# A minibinder against a fungal A/B barrel protein

The starting design is an 86-residue helical minibinder that rests its third and fourth helices against the target, a stress-response A/B barrel domain-containing protein from Pezizales. All structures and binding effects described here are inferred by computation, and none has been observed experimentally.

Target sequence: MPITHLVTFRLPPPTPAPSSLDSPSPTPAELLCSDFAALQHRCVRPDGTPYILNIRGGRNCSIEGLEQRGYTHTFVVEFASTEDRDYYVNEDPAHREFVGELVRAVVGGVDGVLVVDFEEGVY

Starting design: SLRELASRLYDGELARDARELIALMERIPGLGDEEFREVIREARGRLRDIVRRIDEALRRETDPEQRRILEEVKIRLMTMFHSFIV

Predicted complex (target, then binder):
Amino acid sequence: MPITHLVTFRLPPPTPAPSSLDSPSPTPAELLCSDFAALQHRCVRPDGTPYILNIRGGRNCSIEGLEQRGYTHTFVVEFASTEDRDYYVNEDPAHREFVGELVRAVVGGVDGVLVVDFEEGVY
Amino acid sequence: SLRELASRLYDGELARDARELIALMERIPGLGDEEFREVIREARGRLRDIVRRIDEALRRETDPEQRRILEEVKIRLMTMFHSFIV
Repeated sequence: MPITHLVTFRLPPPTPAPSSLDSPSPTPAELLCSDFAALQHRCVRPDGTPYILNIRGGRNCSIEGLEQRGYTHTFVVEFASTEDRDYYVNEDPAHREFVGELVRAVVGGVDGVLVVDFEEGVY
Repeated sequence: SLRELASRLYDGELARDARELIALMERIPGLGDEEFREVIREARGRLRDIVRRIDEALRRETDPEQRRILEEVKIRLMTMFHSFIV
């Protein structure tokens, strides 16, 4: 059964608005998010086969309010099975490396990351 | 090892609590769903308390080596915990 894995996290306030029409350097948040998205290709089984179906995410742009308990970003990771999700969290070295990067970037301590998994259509 | 690093903290109670949390988290691989949820909840609570105490210590610690150890223990405990769920 496919598993949808949501990761929501708090990053510190962004750098002040861009100083020009040129955007010469990505922000720390943009670099972190780029690294998260890159896991779709970096996470492979021991034989080199990618197993993540899709990763998408972005900065919170909710129109209802900016205070979503301080959470600033959400990513959605799609797995074909619980076995693939379990490999991702327990075995994959690219994932473990990224978790270290995420933990260094988030604010709010342990509660700076929120994770929810679900199977589509299971209520 | 993270246990050895934690043992170098000046605060002996914090060092002990960190080592106990490491031992708790080492039990996580292979747990069934119900046990996993229970252990993760317990580990999260202990981690939250330890992180708060490390942050308090960092506000007053001036020894550069102790500051480095405090920061590293915090990050590695956070990474270990989140690696099971992120």

The binder's helix 4 lies along a target helix bearing Arg96, Val99, Val103 and Arg104, and its tail reaches the target's strand residues His5, Val7 and Val115. Helix 3 covers the target loop containing Val110 and Asp111. Every change is made in the binder, and each variant is compared with the working design, the best one so far.

## The valine patch and the strands

The first variant combines Met80Gln and His82Phe in helix 4. Met80 only grazes the target's Arg96, while His82 packs against its Val103 and Val113. The variant ranks better and becomes the working design. Gln80 makes no lasting contact, but Phe82 keeps both valines and adds the target's Val110. The binder's Ile75 also gains target Val103, while Met78 loses target Val110. A nonpolar ring plausibly suits this patch better than histidine, though the two changes are not separated.

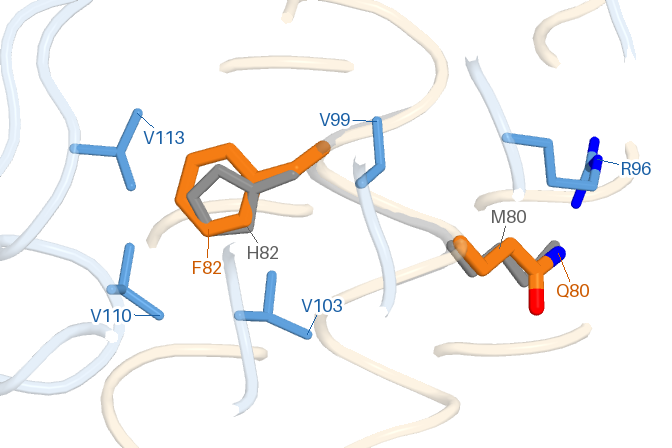
His82Phe and Met80Gln near the target's Arg96, Val103, Val110 and Val113, with old side chains gray, new ones orange and target residues blue. Dashes in these pictures mark polar contacts in a single prediction; the description keeps to bonds found in a majority of the models.

Next come Leu47Ser and Phe82Tyr. Leu47, in helix 3, rests on the target's Val110, which Phe82 also touches. This pair is expected to be a much weaker binder. Ser47 hardly reaches the valine, whereas Tyr82 keeps the ring's contacts, adds target Leu102 and Val106, and hydrogen-bonds to the backbone of target Gly109. Those gains may not repay the lost leucine packing, or burying a hydroxyl may itself be costly.

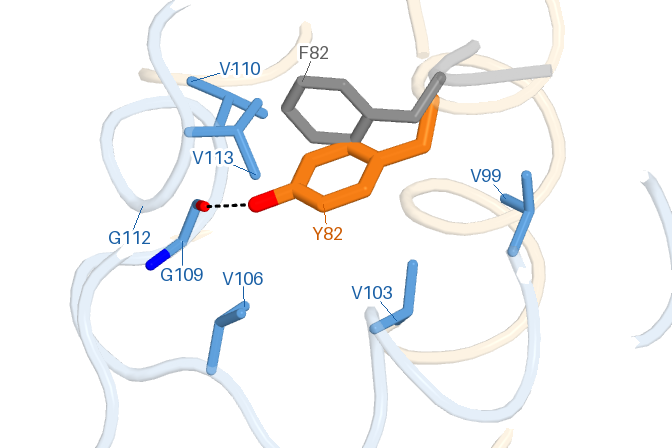
Phe82Tyr among the target's Val103, Val106, Gly109, Val110 and Val113.

Leu47Ala is paired with Ile85Leu, altering the side chains that cover the target's Val110 and Val115, respectively. The calculation strongly disfavors the result. Ala47 only brushes Val110, and the binder's Arg44 loses its packing there too. Leu85 makes a backbone hydrogen bond to target His5 but no longer packs on Val115. Either loss of nonpolar contact could be responsible.

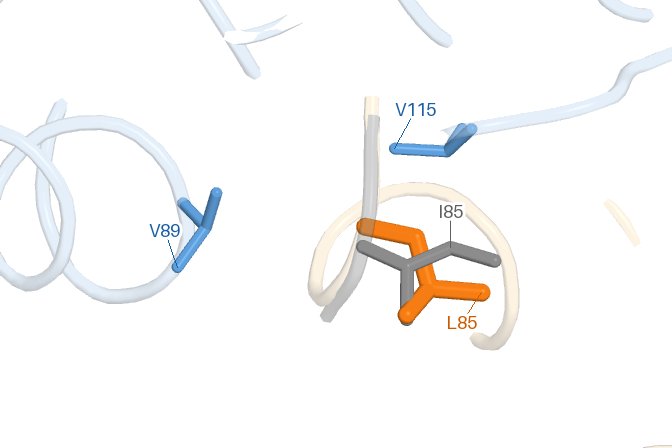
Ile85Leu beside the target's Val89 and Val115.

## The rim near the target's Asn90

Phe36Arg replaces a helix 3 residue with no consistent target contact, and Phe84Tyr alters a helix 4 ring that skims the target's Val89 and Asn90. The variant ranks higher, and both changes are carried forward. Arg36 now hydrogen-bonds to Asn90, while Tyr84 touches as lightly as its predecessor. The new bond is a likely contributor, although more polar side chains may simply suit this rim.

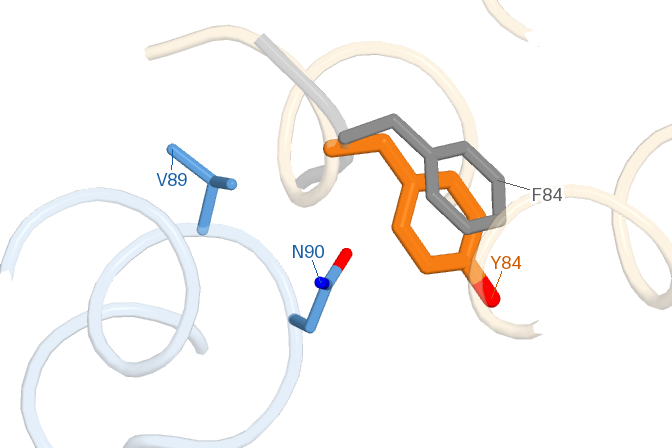
Phe84Tyr next to the target's Val89 and Asn90.

## Two isoleucines on helix 4

Glu38Arg changes a helix 3 residue that stays clear of the target, and Ile85Thr changes the one packed on target Val115. Together they rank worse. Arg38 finds no partner, and Thr85 makes only glancing contact with target His5 and Val115. Threonine is branched like isoleucine but smaller and more polar, so it probably covers the valine poorly.

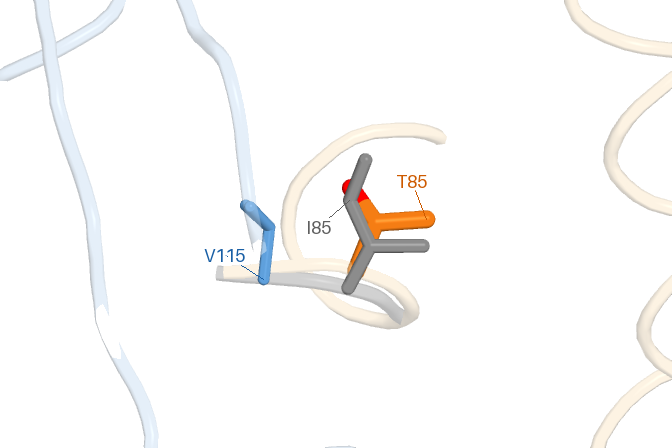
Ile85Thr near the target's Val115.

The following variant carries Glu56Ala, at a helix 3 position without steady contact, and Ile75Val, where isoleucine lies against the target's Val103 and Arg104. It ranks about the same, so the working design stands. Ala56 remains uninvolved, and Val75 keeps Arg104 but lets go of Val103. That contact seems dispensable, perhaps because the binder's Met78 and Phe82 also cover this valine.

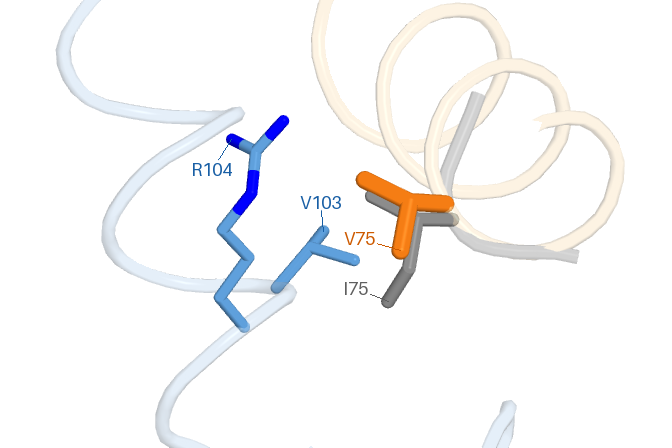
Ile75Val alongside the target's Val103 and Arg104.

Ile75Val and Ile85Thr are then made together, shortening the side chains on target Val103 and Arg104 and on target Val115. A weaker binder is expected. Val75 again holds only Arg104, and Thr85 again sits loosely. Since the valine substitution appeared neutral in the previous variant, suspicion falls on the threonine.

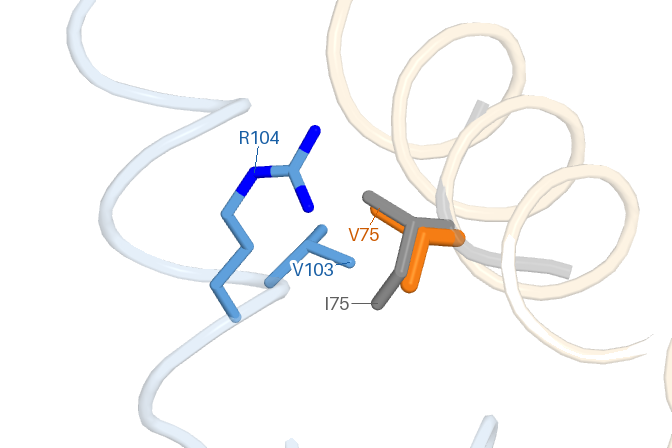
Ile75Val with the target's Val103 and Arg104.

## Position 82 and its neighbors

Arg36Gly alters the residue bonded to target Asn90, and Phe82Asp the ring seated on target Val103, Val110 and Val113. This variant ranks far lower. Gly36 makes no steady contact, Asp82 retains only Val103, and the binder's Arg48 stops packing on Val110. A carboxylate among valines gives up water with no countercharge in return, a likely penalty. Glycine may also loosen helix 3.

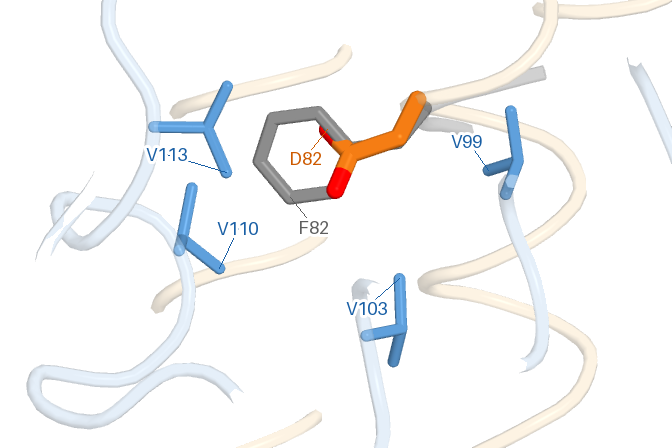
Phe82Asp facing the target's Val99, Val103, Val110 and Val113.

Phe82Tyr returns with Ser83Asp. Phe82 occupies the valine patch, while Ser83, hydrogen-bonded to target Arg96 at the start, here only skims that residue and target Val89, His95 and Val99. The combination is heavily disfavored by the calculation. Tyr82 again bonds to the target's Gly109 backbone and reaches further nonpolar residues, but loses Val110. Asp83 forms no salt bridge with Arg96. Elsewhere, the binder's Thr79 and Ile85 lose their packing and Val86 gains target Val113, suggesting that helix 4 shifts. Both tyrosine variants fare badly, though neither isolates the tyrosine.

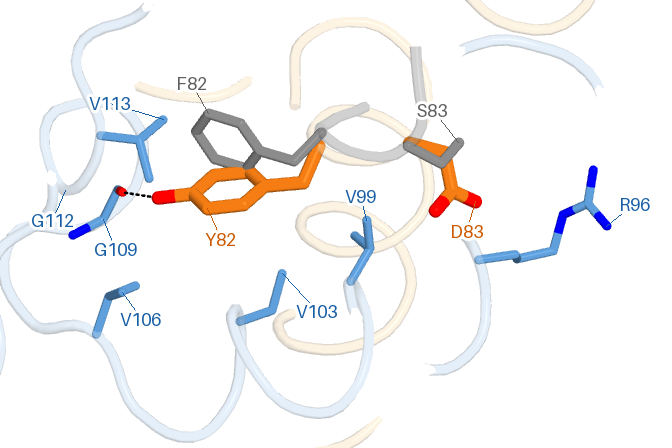
Phe82Tyr and Ser83Asp near the target's Arg96, Val99, Val103, Gly109 and Val113.

Phe82Arg and Tyr84Ile replace the ring on the valine patch and the ring grazing target Val89 and Asn90. The design ranks much worse. Its placement on the target is too uncertain for contacts to be read. A charge on the nonpolar patch is a plausible cause, as with aspartate, but Ile84 may contribute.

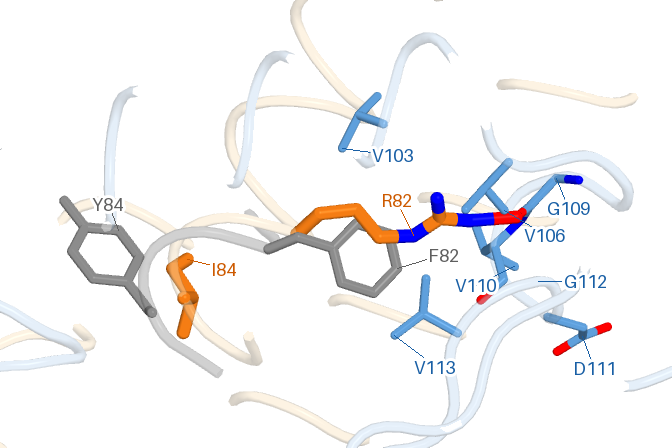
Phe82Arg and Tyr84Ile, with the target's Val103, Val106, Val110, Asp111 and Val113.

## The polar edges

Glu72Asp shortens a helix 4 residue with no regular partner, and Tyr84Gln swaps the ring lightly touching target Val89 and Asn90. The calculation disfavors this pair. Asp72 stays out of contact and Gln84 grazes the same residues, so the contacts do not explain the decline.

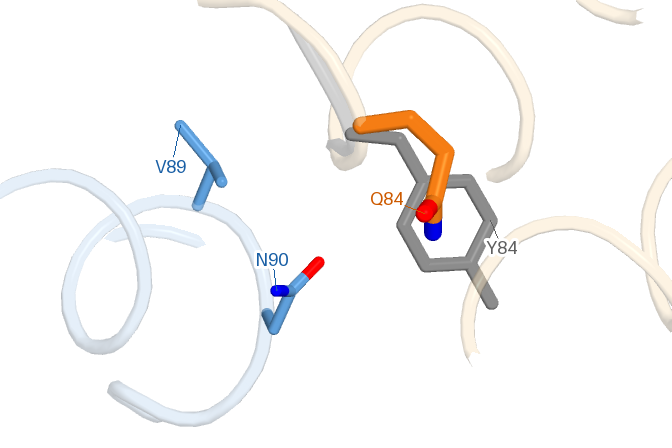
Tyr84Gln by the target's Val89 and Asn90.

Arg36Lys and Arg48Met both fall in helix 3. Arg36 hydrogen-bonds to target Asn90, while Arg48 packs on target Val110 and forms a salt bridge with Asp111. The variant is expected to be a weaker binder. Lys36 scarcely reaches Asn90, and Met48 preserves the packing but cannot pair with the aspartate. Arginine's long chain and charged, hydrogen-bonding tip may matter at either site or both.

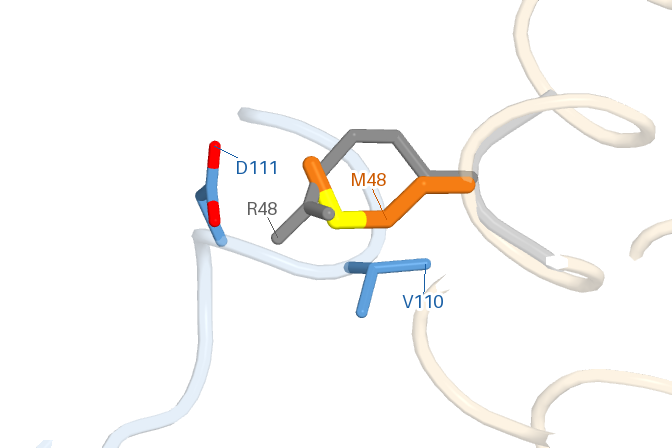
Arg48Met at the target's Val110 and Asp111.

Arg8Gln, in helix 1, and Arg76Glu, in helix 4, replace arginines that have no steady hold on the target. This variant is favored by the calculation and becomes the working design. Gln8 stays away from the interface, while Glu76 forms a salt bridge with the target's Arg104. Turning a possible repulsion into an attraction is the likeliest explanation, although Gln8 is not tested alone.

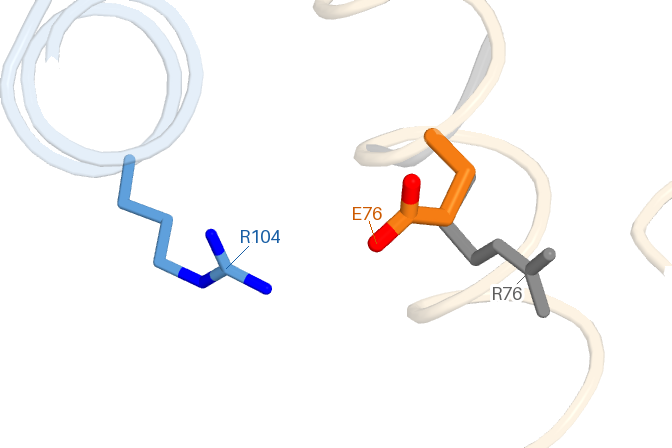
Arg76Glu opposite the target's Arg104.

## Helix 4 packing and the binder's outer surface

Arg52Asp reverses a helix 3 charge that has no target partner, and Ile75Val trims the residue on target Val103 and Arg104. The ranking is essentially unchanged, and neither change is kept. Asp52 makes no steady contact, Val75 keeps only Arg104, and the binder's Ser83 loses its hydrogen bond to target Arg96. That bond comes and goes among variants and may contribute little.

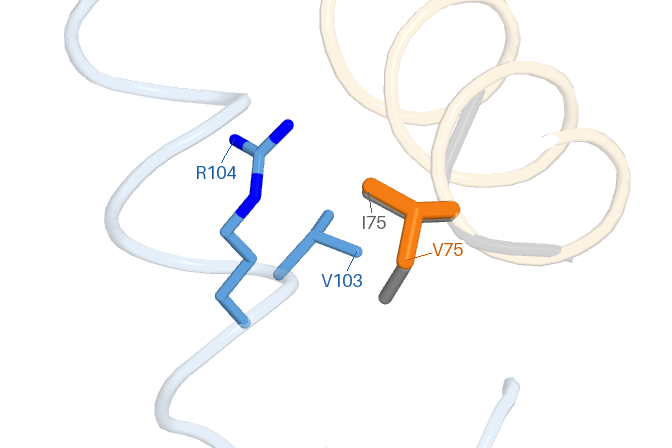
Ile75Val against the target's Val103 and Arg104.

Glu4Ala, at a helix 1 position away from the target, accompanies Ile85Thr at the contact with target Val115. The pair ranks lower. Ala4 touches nothing consistently, and Thr85 merely brushes the target's His5, Val89 and Val115, again pointing to lost packing.

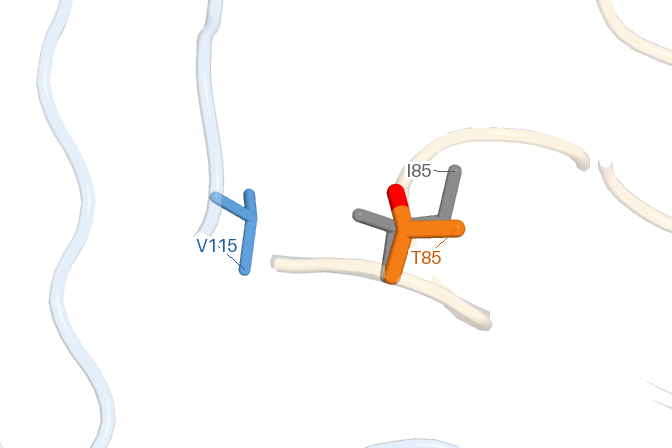
Ile85Thr beside the target's Val115.

Asp55Asn neutralizes a helix 3 residue outside the interface, while Ile85Thr again replaces the isoleucine on target Val115. This design also ranks worse. Asn55 gains no partner, and Thr85 shows the same faint contacts. The threonine accompanies a decline whatever its companion change, making it the probable cause.

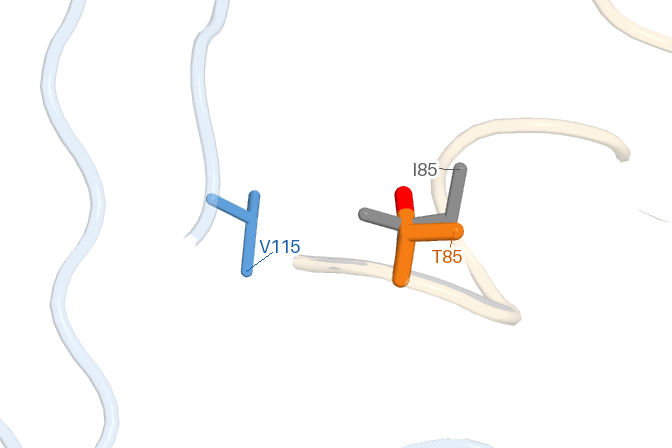
Ile85Thr and the target's Val115.

## What the target wants from a binder

The best design carries Arg8Gln, Phe36Arg, Arg76Glu, Met80Gln, His82Phe and Phe84Tyr. It ranks far better than the start, and its interface is predicted with confidence.

Final design: SLRELASQLYDGELARDARELIALMERIPGLGDEERREVIREARGRLRDIVRRIDEALRRETDPEQRRILEEVKIELMTQFFSYIV

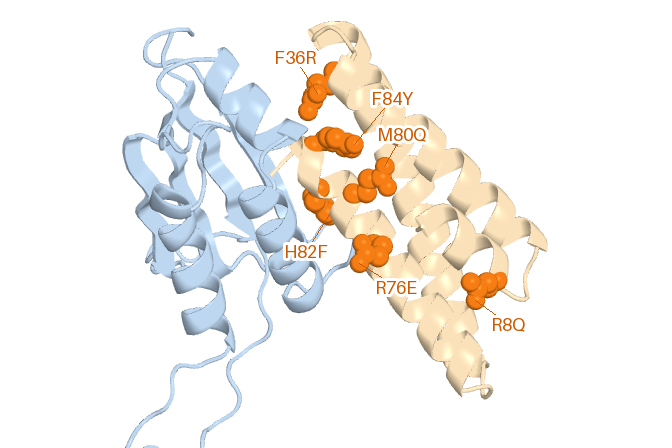
The final complex, with the target pale blue, the binder pale orange and side chains that differ from the start as orange spheres.

The predictions favor a nonpolar center: phenylalanine at binder position 82 on the target's Val103, Val110 and Val113, leucine at 47 on Val110, and isoleucine at 85 on Val115. Position 75 tolerates isoleucine or valine. The binder's Arg44, Met78, Thr79 and Val86 complete the packing, but are never varied.

Around that center, the predictions favor matched polar partners: binder Arg36 for target Asn90, binder Arg48 for target Asp111, and binder Glu76 for target Arg104. Tyrosine at 84 belongs to the favored combination, although its role is unclear.

The changes to avoid, judging from these paired substitutions, are a charge or a tyrosine at 82, a small residue at 47, and threonine or possibly leucine at 85. In these models, a new hydrogen bond does not rescue a variant that gives up nonpolar packing on the target's valines.